# Reading an antibody interface with a bacterial DUF1653 protein

The target is a bacterial DUF1653 domain-containing protein.

Target sequence: MNEEARVTLTLSKKAQMLRPGIYEHYKGKRYKVIGVVRHSETLEELVHYQALYGEYGFWVRPLIMFIENITIDGTSVPRFKYLREK

Starting antibody Fv, numbered sequentially along each chain: VH: QVQLVQSGGGVVQPRRSLRLSCAASGFTLSDNNMHWVRQAPGKGLEWVAVISPFFGFSYYADSVKGRFTVSRDNSKNTLYLQMNSLRAEDTSVYYCARMPKGGFFGFPSGRDSGTWGQGTLVTVSS VL: QPVLTQPPSASGSPGQRVTISCSGSSSNDNILGWNWYQQLPGTAPKLLIYSKNKRPSGVPDRFSGSKSGTSASLAISGLQSEDEAVYYCAAAYASVIIITVFGGGTKLTVL

Computed backbone of the complex, before any changes:
């Protein structure tokens, strides 16, 4: 019926470079990154992660916002720093 | 009658800033991917930036990343391009546009998804 | 992200058929659709073809699009002098977000 519906979607290179595992937000809290998903209506890539504090909730955030660097005291650091696989 | 009306261009010196406006009528900006596309004199079309529907996340071509910011004001149904640290190579006609997403999601009308603003010339010169 | 390659120029005589090619990457991965734009000098681009082969309302049926493998084609039959313009292929591409990639454009000369 719709030939464009046969589009093969792969993750972007930025998404493929995101390692699953434990990350630390620059404010110190930790998260388990499960992987990258796409929003079904917009196709935006979203990081799927779990907070490792409080209620241990599951969240998504746009990939670009997850992987960006921020400036703290003149130094560029990751917003979420990879710590380890497990 | 779907329409995009642009404003805000002009001649500016290098390293200065300029903000372009793109007012939409006949459709809701926040329901659409909205793009900025530029064309240097005598050159082809270059995609610059997009802002996504609803949450308004943006993404940029490498040539403008860190210098340009797309935003929108939903109460005015108006799209903006903030251009900072302008360079001579940014000299272009700038278009705002709603462009087709393809057939993956079902099909927006070609009329509704093929709307471009009239273009705004930005000249960056000493 | 694909690079779309078009011939820089094309020509034809009135009444004839001209085909403009657009070659993409080695696969159709993440390409959501193919579009074609016509640009007359001093004007904004006008959508001619979307979703590889569909025409917006008001575009004459002598403009047609097709796709074969990783390439797209625009055909203009019954060529007219007012068809002299630059033609761009474009692809909607699923990157981190949906973006548009443009070909370099093909300047069509009539006669």
């Amino acid at each position: 019926m719709n030939e464009e519906a046969r589009v093969t979607l792969t993750l972007s290179k930025k998404a493929q470079m995101l390692r699953p595992g434990i990350y630390e937000h620059y404010k110190g809290k930790r998260y388990k990154v499960i992987g990258v998903v796409r929003h079904s209506e917009t196709l935006e890539e979203l990081v799927h992660y779990q907070a490792l504090y409080g209620e241990y909730g599951f969240w998504v955030r746009p990939l670009i916002m997850f992987i960006e660097n921020i400036t703290i005291d003149g130094t560029s650091v990751p917003r979420f720093k990879y710590l380890r696989e497990k | 009658q779907v329409q995009l009306v642009q404003s805000g261009g002009g001649v500016v010196q290098p390293r200065r800033s300029l903000r372009l406006s793109c007012a939409a009528s006949g459709f809701t900006l926040s329901d659409n991917n909205m793009h900025w596309v530029r064309q240097a004199p005598g050159k082809g079309l270059e995609w610059v930036a997009v802002i996504s529907p609803f949450f308004g996340f943006s993404y940029y071509a490498d040539s403008v990343k860190g210098r340009f910011t797309v935003s929108r004001d939903n109460s005015k149904n108006t799209l903006y391009l903030q251009m900072n640290s302008l360079r001579a190579e940014d000299t272009s006609v700038y278009y705002c546009a709603r462009m087709p997403k393809g057939g993956f999601f079902g099909f927006p009308s070609g009329r509704d998804s093929g709307t471009w603003g009239q273009g705004t010339l930005v000249t960056v010169s000493s | 992200q694909p690079v779309l390659t078009q011939p820089p120029s094309a020509s034809g005589s009135p009444g004839q058929r001209v085909t403009i090619s657009c070659s993409g990457s080695s696969s159709n991965d993440n390409i959501l659709g193919w579009n074609w734009y016509q640009q007359l000098p001093g004007t904004a681009p006008k959508l001619l073809i979307y979703s590889k082969n569909k025409r917006p309302s008001g575009v004459p049926d002598r403009f047609s699009g097709s796709k074969s493998g990783t390439s797209a084609s625009l055909a203009i039959s019954g060529l007219q002098s007012e068809d002299e313009a630059v033609y761009y292929c474009a692809a909607a591409y699923a990157s981190v977000i949906i973006i548009t990639v443009f070909g370099g454009g093909t300047k069509l000369t009539v006669l």

All structures and outcomes here come from calculation, with nothing measured in the lab.

## CDR-L3 and CDR-H3

Q: What does A to S at position 94 of VL do?

A: Computed binding drops sharply. A94 hydrogen-bonds through its backbone to target R38, whereas the serine variant has no reliable pose. The site may tolerate little extra bulk or polarity.

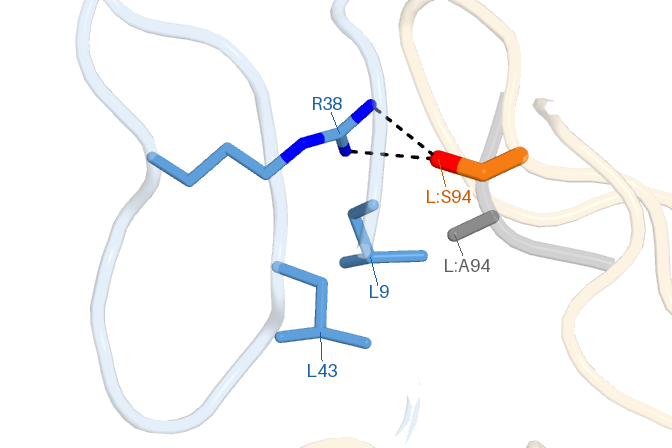
VL A to S at position 94 near target L9, R38 and L43, with the old side chain gray, the new one orange and target residues blue. Only one of the repeated predictions is pictured each time, with dashes for its possible hydrogen bonds; the text follows the consensus of the predictions, so the two can differ.

Q: How about G to R at position 103 with S to L at position 113, both in VH?

A: The calculation favors the pair, which becomes the incumbent. G103 grazes target E4, R103 grazes target S40 and E41, and position 113 makes no lasting contact either way.

The benefit may come from CDR-H3 rearranging. VH F104 leaves target V7, L9 and L43, while VH F105 gains packing on target E4 and L9 and a backbone hydrogen bond with target S40. Neither mutation can be credited alone.

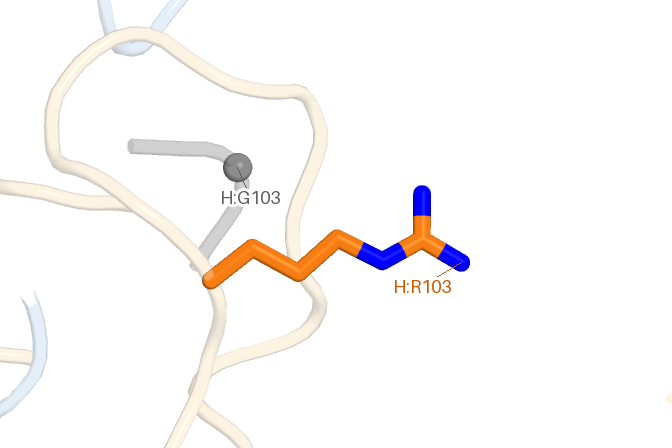
VH G to R at position 103, with the old binder overlaid on the new pose and no target residue near enough to draw.

Q: Does G to A at position 110 of VH matter?

A: Predicted binding is about level, so the incumbent stays. Neither residue touches the target consistently, and VH G106 loses its backbone hydrogen bond to target E4 at little apparent cost.

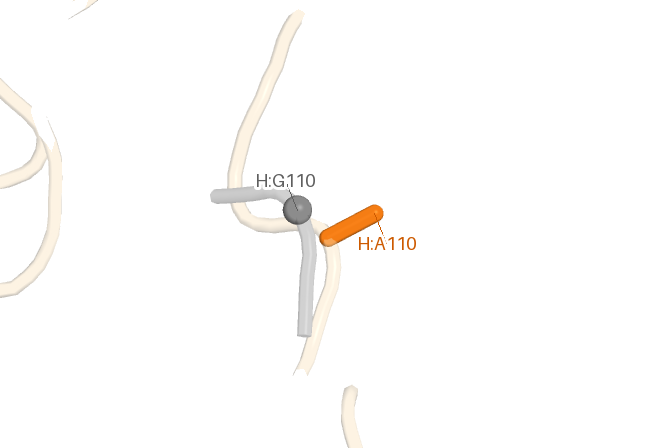
VH G to A at position 110, with no target residue near enough to draw.

Q: What about I to Y at position 98 of VL?

A: The modelled interaction gets weaker. Tyrosine keeps isoleucine's packing on target L43 and adds packing and a backbone hydrogen bond with target T42. However, VL A94 loses its bond to target R38, and VL N30 its packing on target T10. Fitting the ring may displace these neighbors.

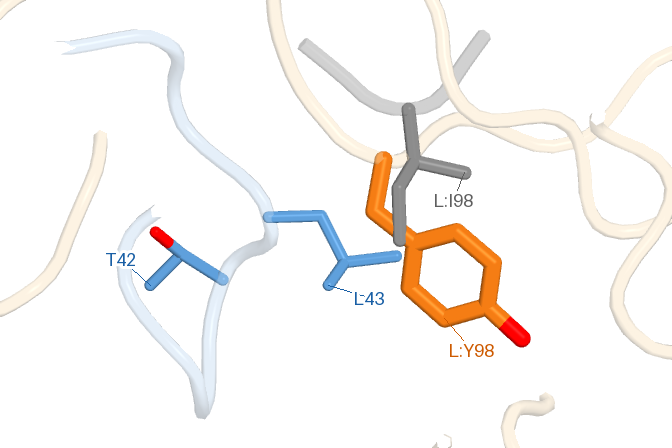
VL I to Y at position 98, beside target T42 and L43.

Q: And V to P at position 96 with I to L at position 98, both in VL?

A: This variant is expected to be a weaker binder. P96 keeps valine's backbone bond with target E45 and packing on target I64, but trades target K14 for S12. L98 only brushes target T42 and L43, and VH F105 loses its hold on target E4, L9 and S40. Looser packing is a plausible cause, though either mutation could be responsible.

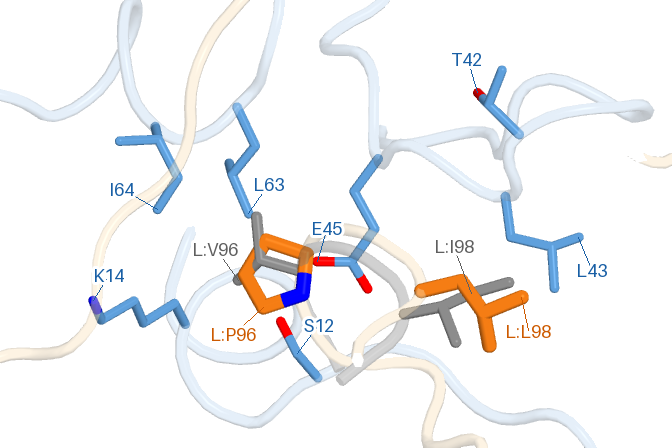
VL V to P at position 96 and I to L at position 98, among target S12, K14, T42, L43, E45, L63 and I64.

## CDR-L1 and the CDR3 loops

Q: What follows from L to K at position 32 of VL?

A: The calculation strongly disfavors it. L32 packs against target E4 and L43, and no dependable pose emerges with lysine. Although a nearby glutamate could attract the charge, the spot seems to need nonpolar packing.

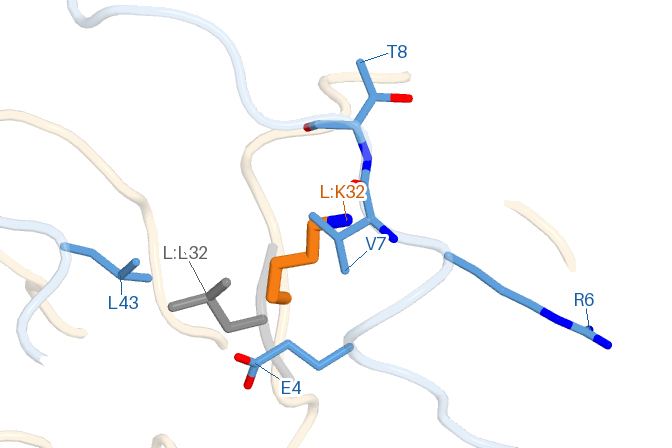
VL L to K at position 32, overlaid on the earlier pose near target E4, R6, V7, T8 and L43.

Q: How does F to Y at position 107 of VH fare with A to L at position 94 of VL?

A: Computed binding falls a long way, leaving no credible pose. F107 only skims target N2 and E4, while A94 bonds to target R38. The serine result makes crowding at 94 the likelier culprit, but tyrosine is not tested separately.

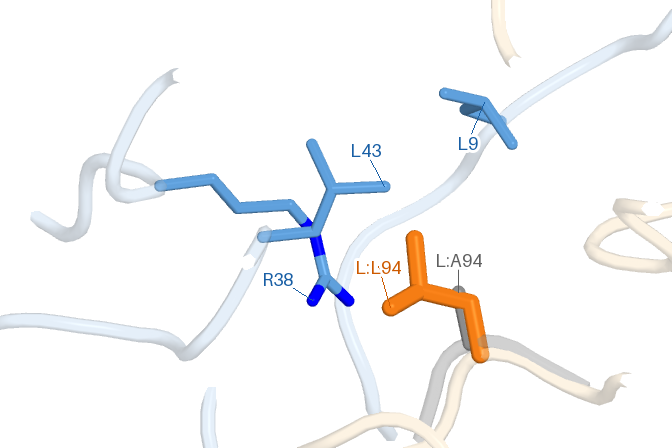
VL A to L at position 94, near target L9, R38 and L43.

Q: What does I to F at position 98 of VL bring?

A: A much weaker binder is expected. Isoleucine's packing on target L43 gives way to an uncertain pose. Both aromatics are disfavored here, suggesting a shape mismatch, but the contacts do not explain why phenylalanine fares worse than tyrosine.

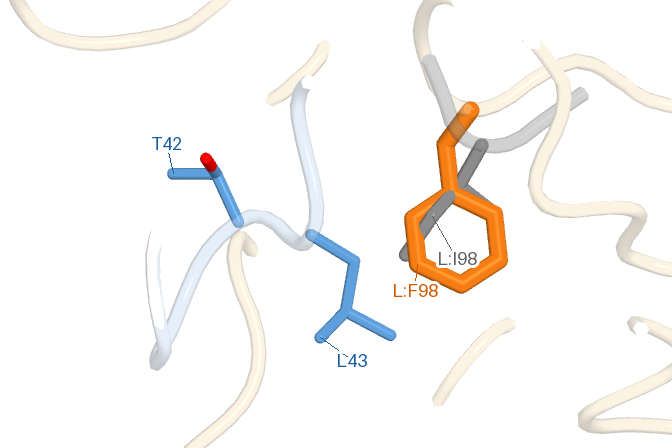
VL I to F at position 98, beside target T42 and L43.

Q: What happens with F to Y at position 105 of VH plus N to R at position 30 of VL?

A: Computed binding goes down. Y105 just brushes target S40, giving up phenylalanine's backbone bond there and its packing on target E4, L9 and L43. R30 still contacts target L9 and T10 and reaches L11 and S12, but lacks asparagine's backbone bond with target T8. VH R111 also loses its salt bridge to target E4. The added hydroxyl may suit the partly nonpolar patch poorly, though the two effects cannot be separated.

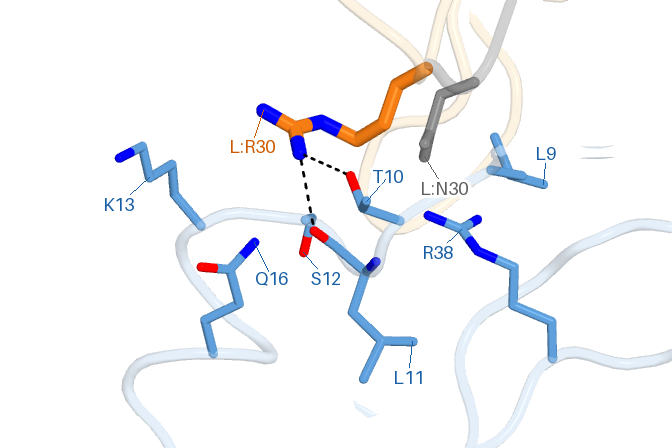
VL N to R at position 30, among target L9, T10, L11, S12, K13, Q16 and R38.

## CDR-H2 and the surrounding loops

Q: How do S to K at position 52 and F to R at position 104, both in VH, turn out?

A: The modelled interaction gets far weaker, with no trustworthy pose. In the incumbent, S52 hydrogen-bonds to target E44, and F104 rests on target S40 and E41. Positive charges look complementary to these glutamates, but one or both long side chains may not fit.

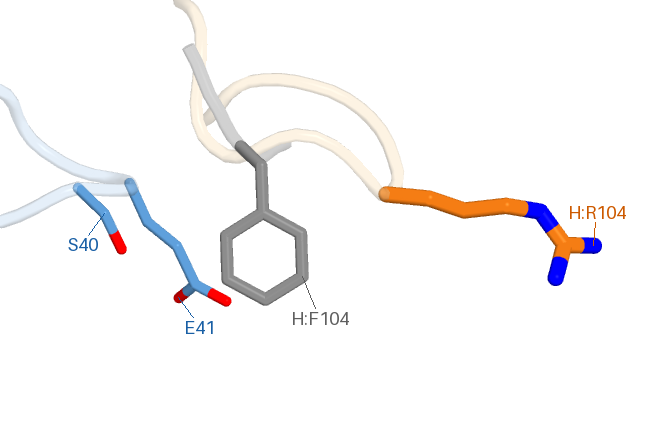
VH F to R at position 104, overlaid on the earlier pose beside target S40 and E41.

Q: What of A to Q at position 94 with V to Y at position 96, both in VL?

A: The pair is heavily disfavored by the calculation. Without a reliable pose, neither A94's bond to target R38 nor V96's contacts with target K14, E45 and I64 have a clear replacement. Both residues grow, so crowding is plausible.

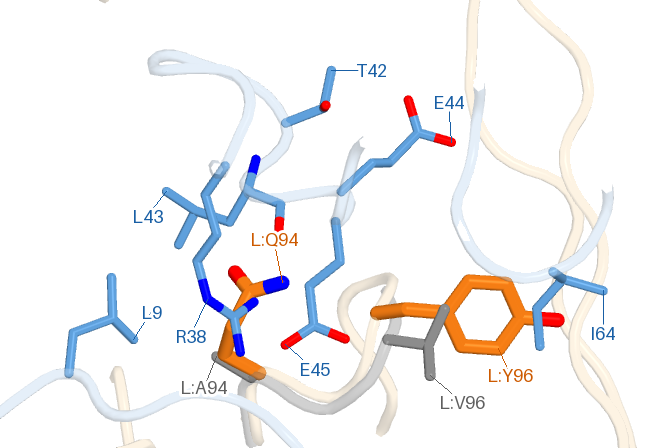
VL A to Q at position 94 and V to Y at position 96, overlaid on the earlier pose near target L9, R38, T42, L43, E44, E45 and I64.

Q: What does F to S at position 57 of VH do?

A: Computed binding goes up substantially, and this variant becomes the incumbent. F57 packs on target P62 and M65, whereas S57 hydrogen-bonds to target E44 and sits against target I64. VL I97 also gains packing on target I64, VH F54 meets target T42, and VL K52 forms a salt bridge with target E3. The small hydroxyl side chain probably satisfies E44 while letting the surrounding loops settle.

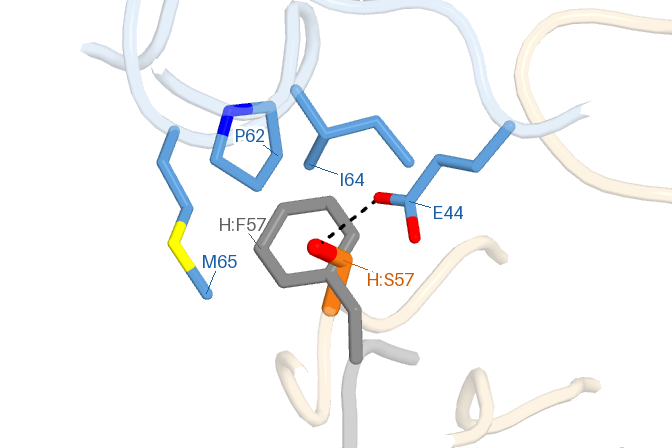
VH F to S at position 57, near target E44, P62, I64 and M65.

Q: How about D to F at position 29 with L to K at position 32, both in VL?

A: This is expected to be a far weaker binder. D29 normally lies against target T8, and L32 against target E4 and L43, but the variant finds no convincing pose. K32 alone had the same effect earlier, so little can be inferred about F29.

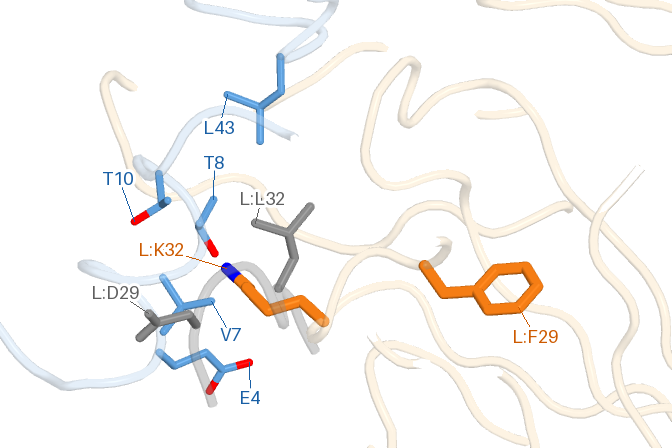
VL D to F at position 29 and L to K at position 32, near target E4, V7, T8, T10 and L43.

Q: What comes of R to E at position 111 of VH with N to S at position 30 of VL?

A: The modelled interaction weakens. R111 forms a salt bridge with target E4, bonds to the backbone of target E41 and packs on target L43, while E111 makes no lasting contact. S30 keeps asparagine's hydrogen bonds to target T8 and T10 but loses its packing on target L9. Charge reversal beside acidic residues is the likelier cause, though it is not isolated.

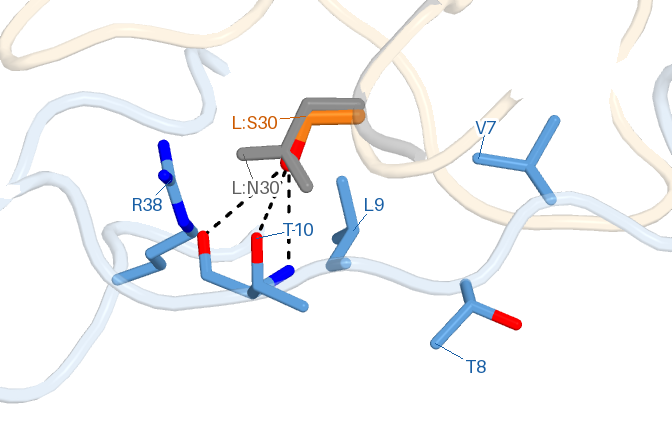
VL N to S at position 30, among target V7, T8, L9, T10 and R38.

Q: Does P to V at position 53 of VH make a difference?

A: Predicted binding is essentially unchanged, and the incumbent stays. Proline packs on target T42 and valine merely grazes it, suggesting this contact contributes little.

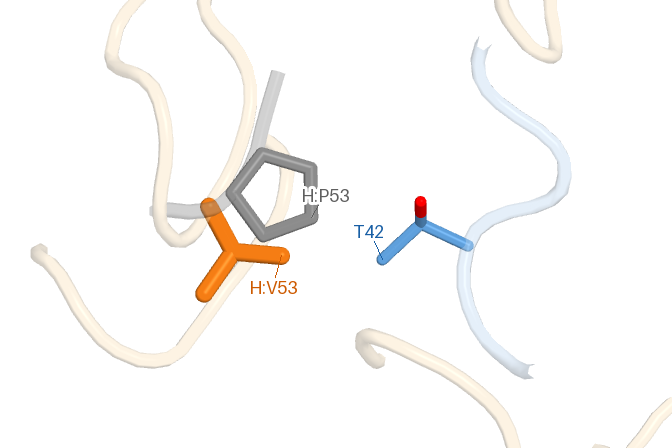
VH P to V at position 53, beside target T42.

## What the target wants

The best design carries three VH mutations: F to S at position 57, G to R at position 103 and S to L at position 113. It has a confidently modelled interface and is expected to be a much stronger binder than the starting Fv.

Final sequence: VH: QVQLVQSGGGVVQPRRSLRLSCAASGFTLSDNNMHWVRQAPGKGLEWVAVISPFFGSSYYADSVKGRFTVSRDNSKNTLYLQMNSLRAEDTSVYYCARMPKGRFFGFPSGRDLGTWGQGTLVTVSS VL: QPVLTQPPSASGSPGQRVTISCSGSSSNDNILGWNWYQQLPGTAPKLLIYSKNKRPSGVPDRFSGSKSGTSASLAISGLQSEDEAVYYCAAAYASVIIITVFGGGTKLTVL

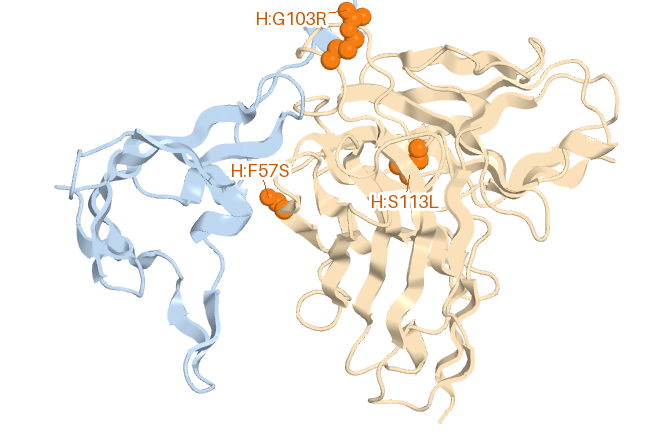
The final complex, with the target pale blue, the binder pale orange and side chains that differ from the start as orange spheres.

The predictions favor small hydrogen-bonding residues facing target E44, at VH S57 and probably S52. Around target L43, they favor nonpolar packing from VL L32, VL I98 and, less certainly, VH F105. VL A94 appears to need its small size beside target R38.

Evidence from paired mutations also supports keeping compact VL V96 against target E45 and I64, polar VL N30 along target T8 to T10, and positive VH R111 near target E4. VH R103 and L113 are favored as a pair.

The calculations argue against larger residues at VL 94, aromatics at VL 98 and lysine at VL 32. A nearby glutamate is not reason enough to add a positive charge, since the side chain also has to fit.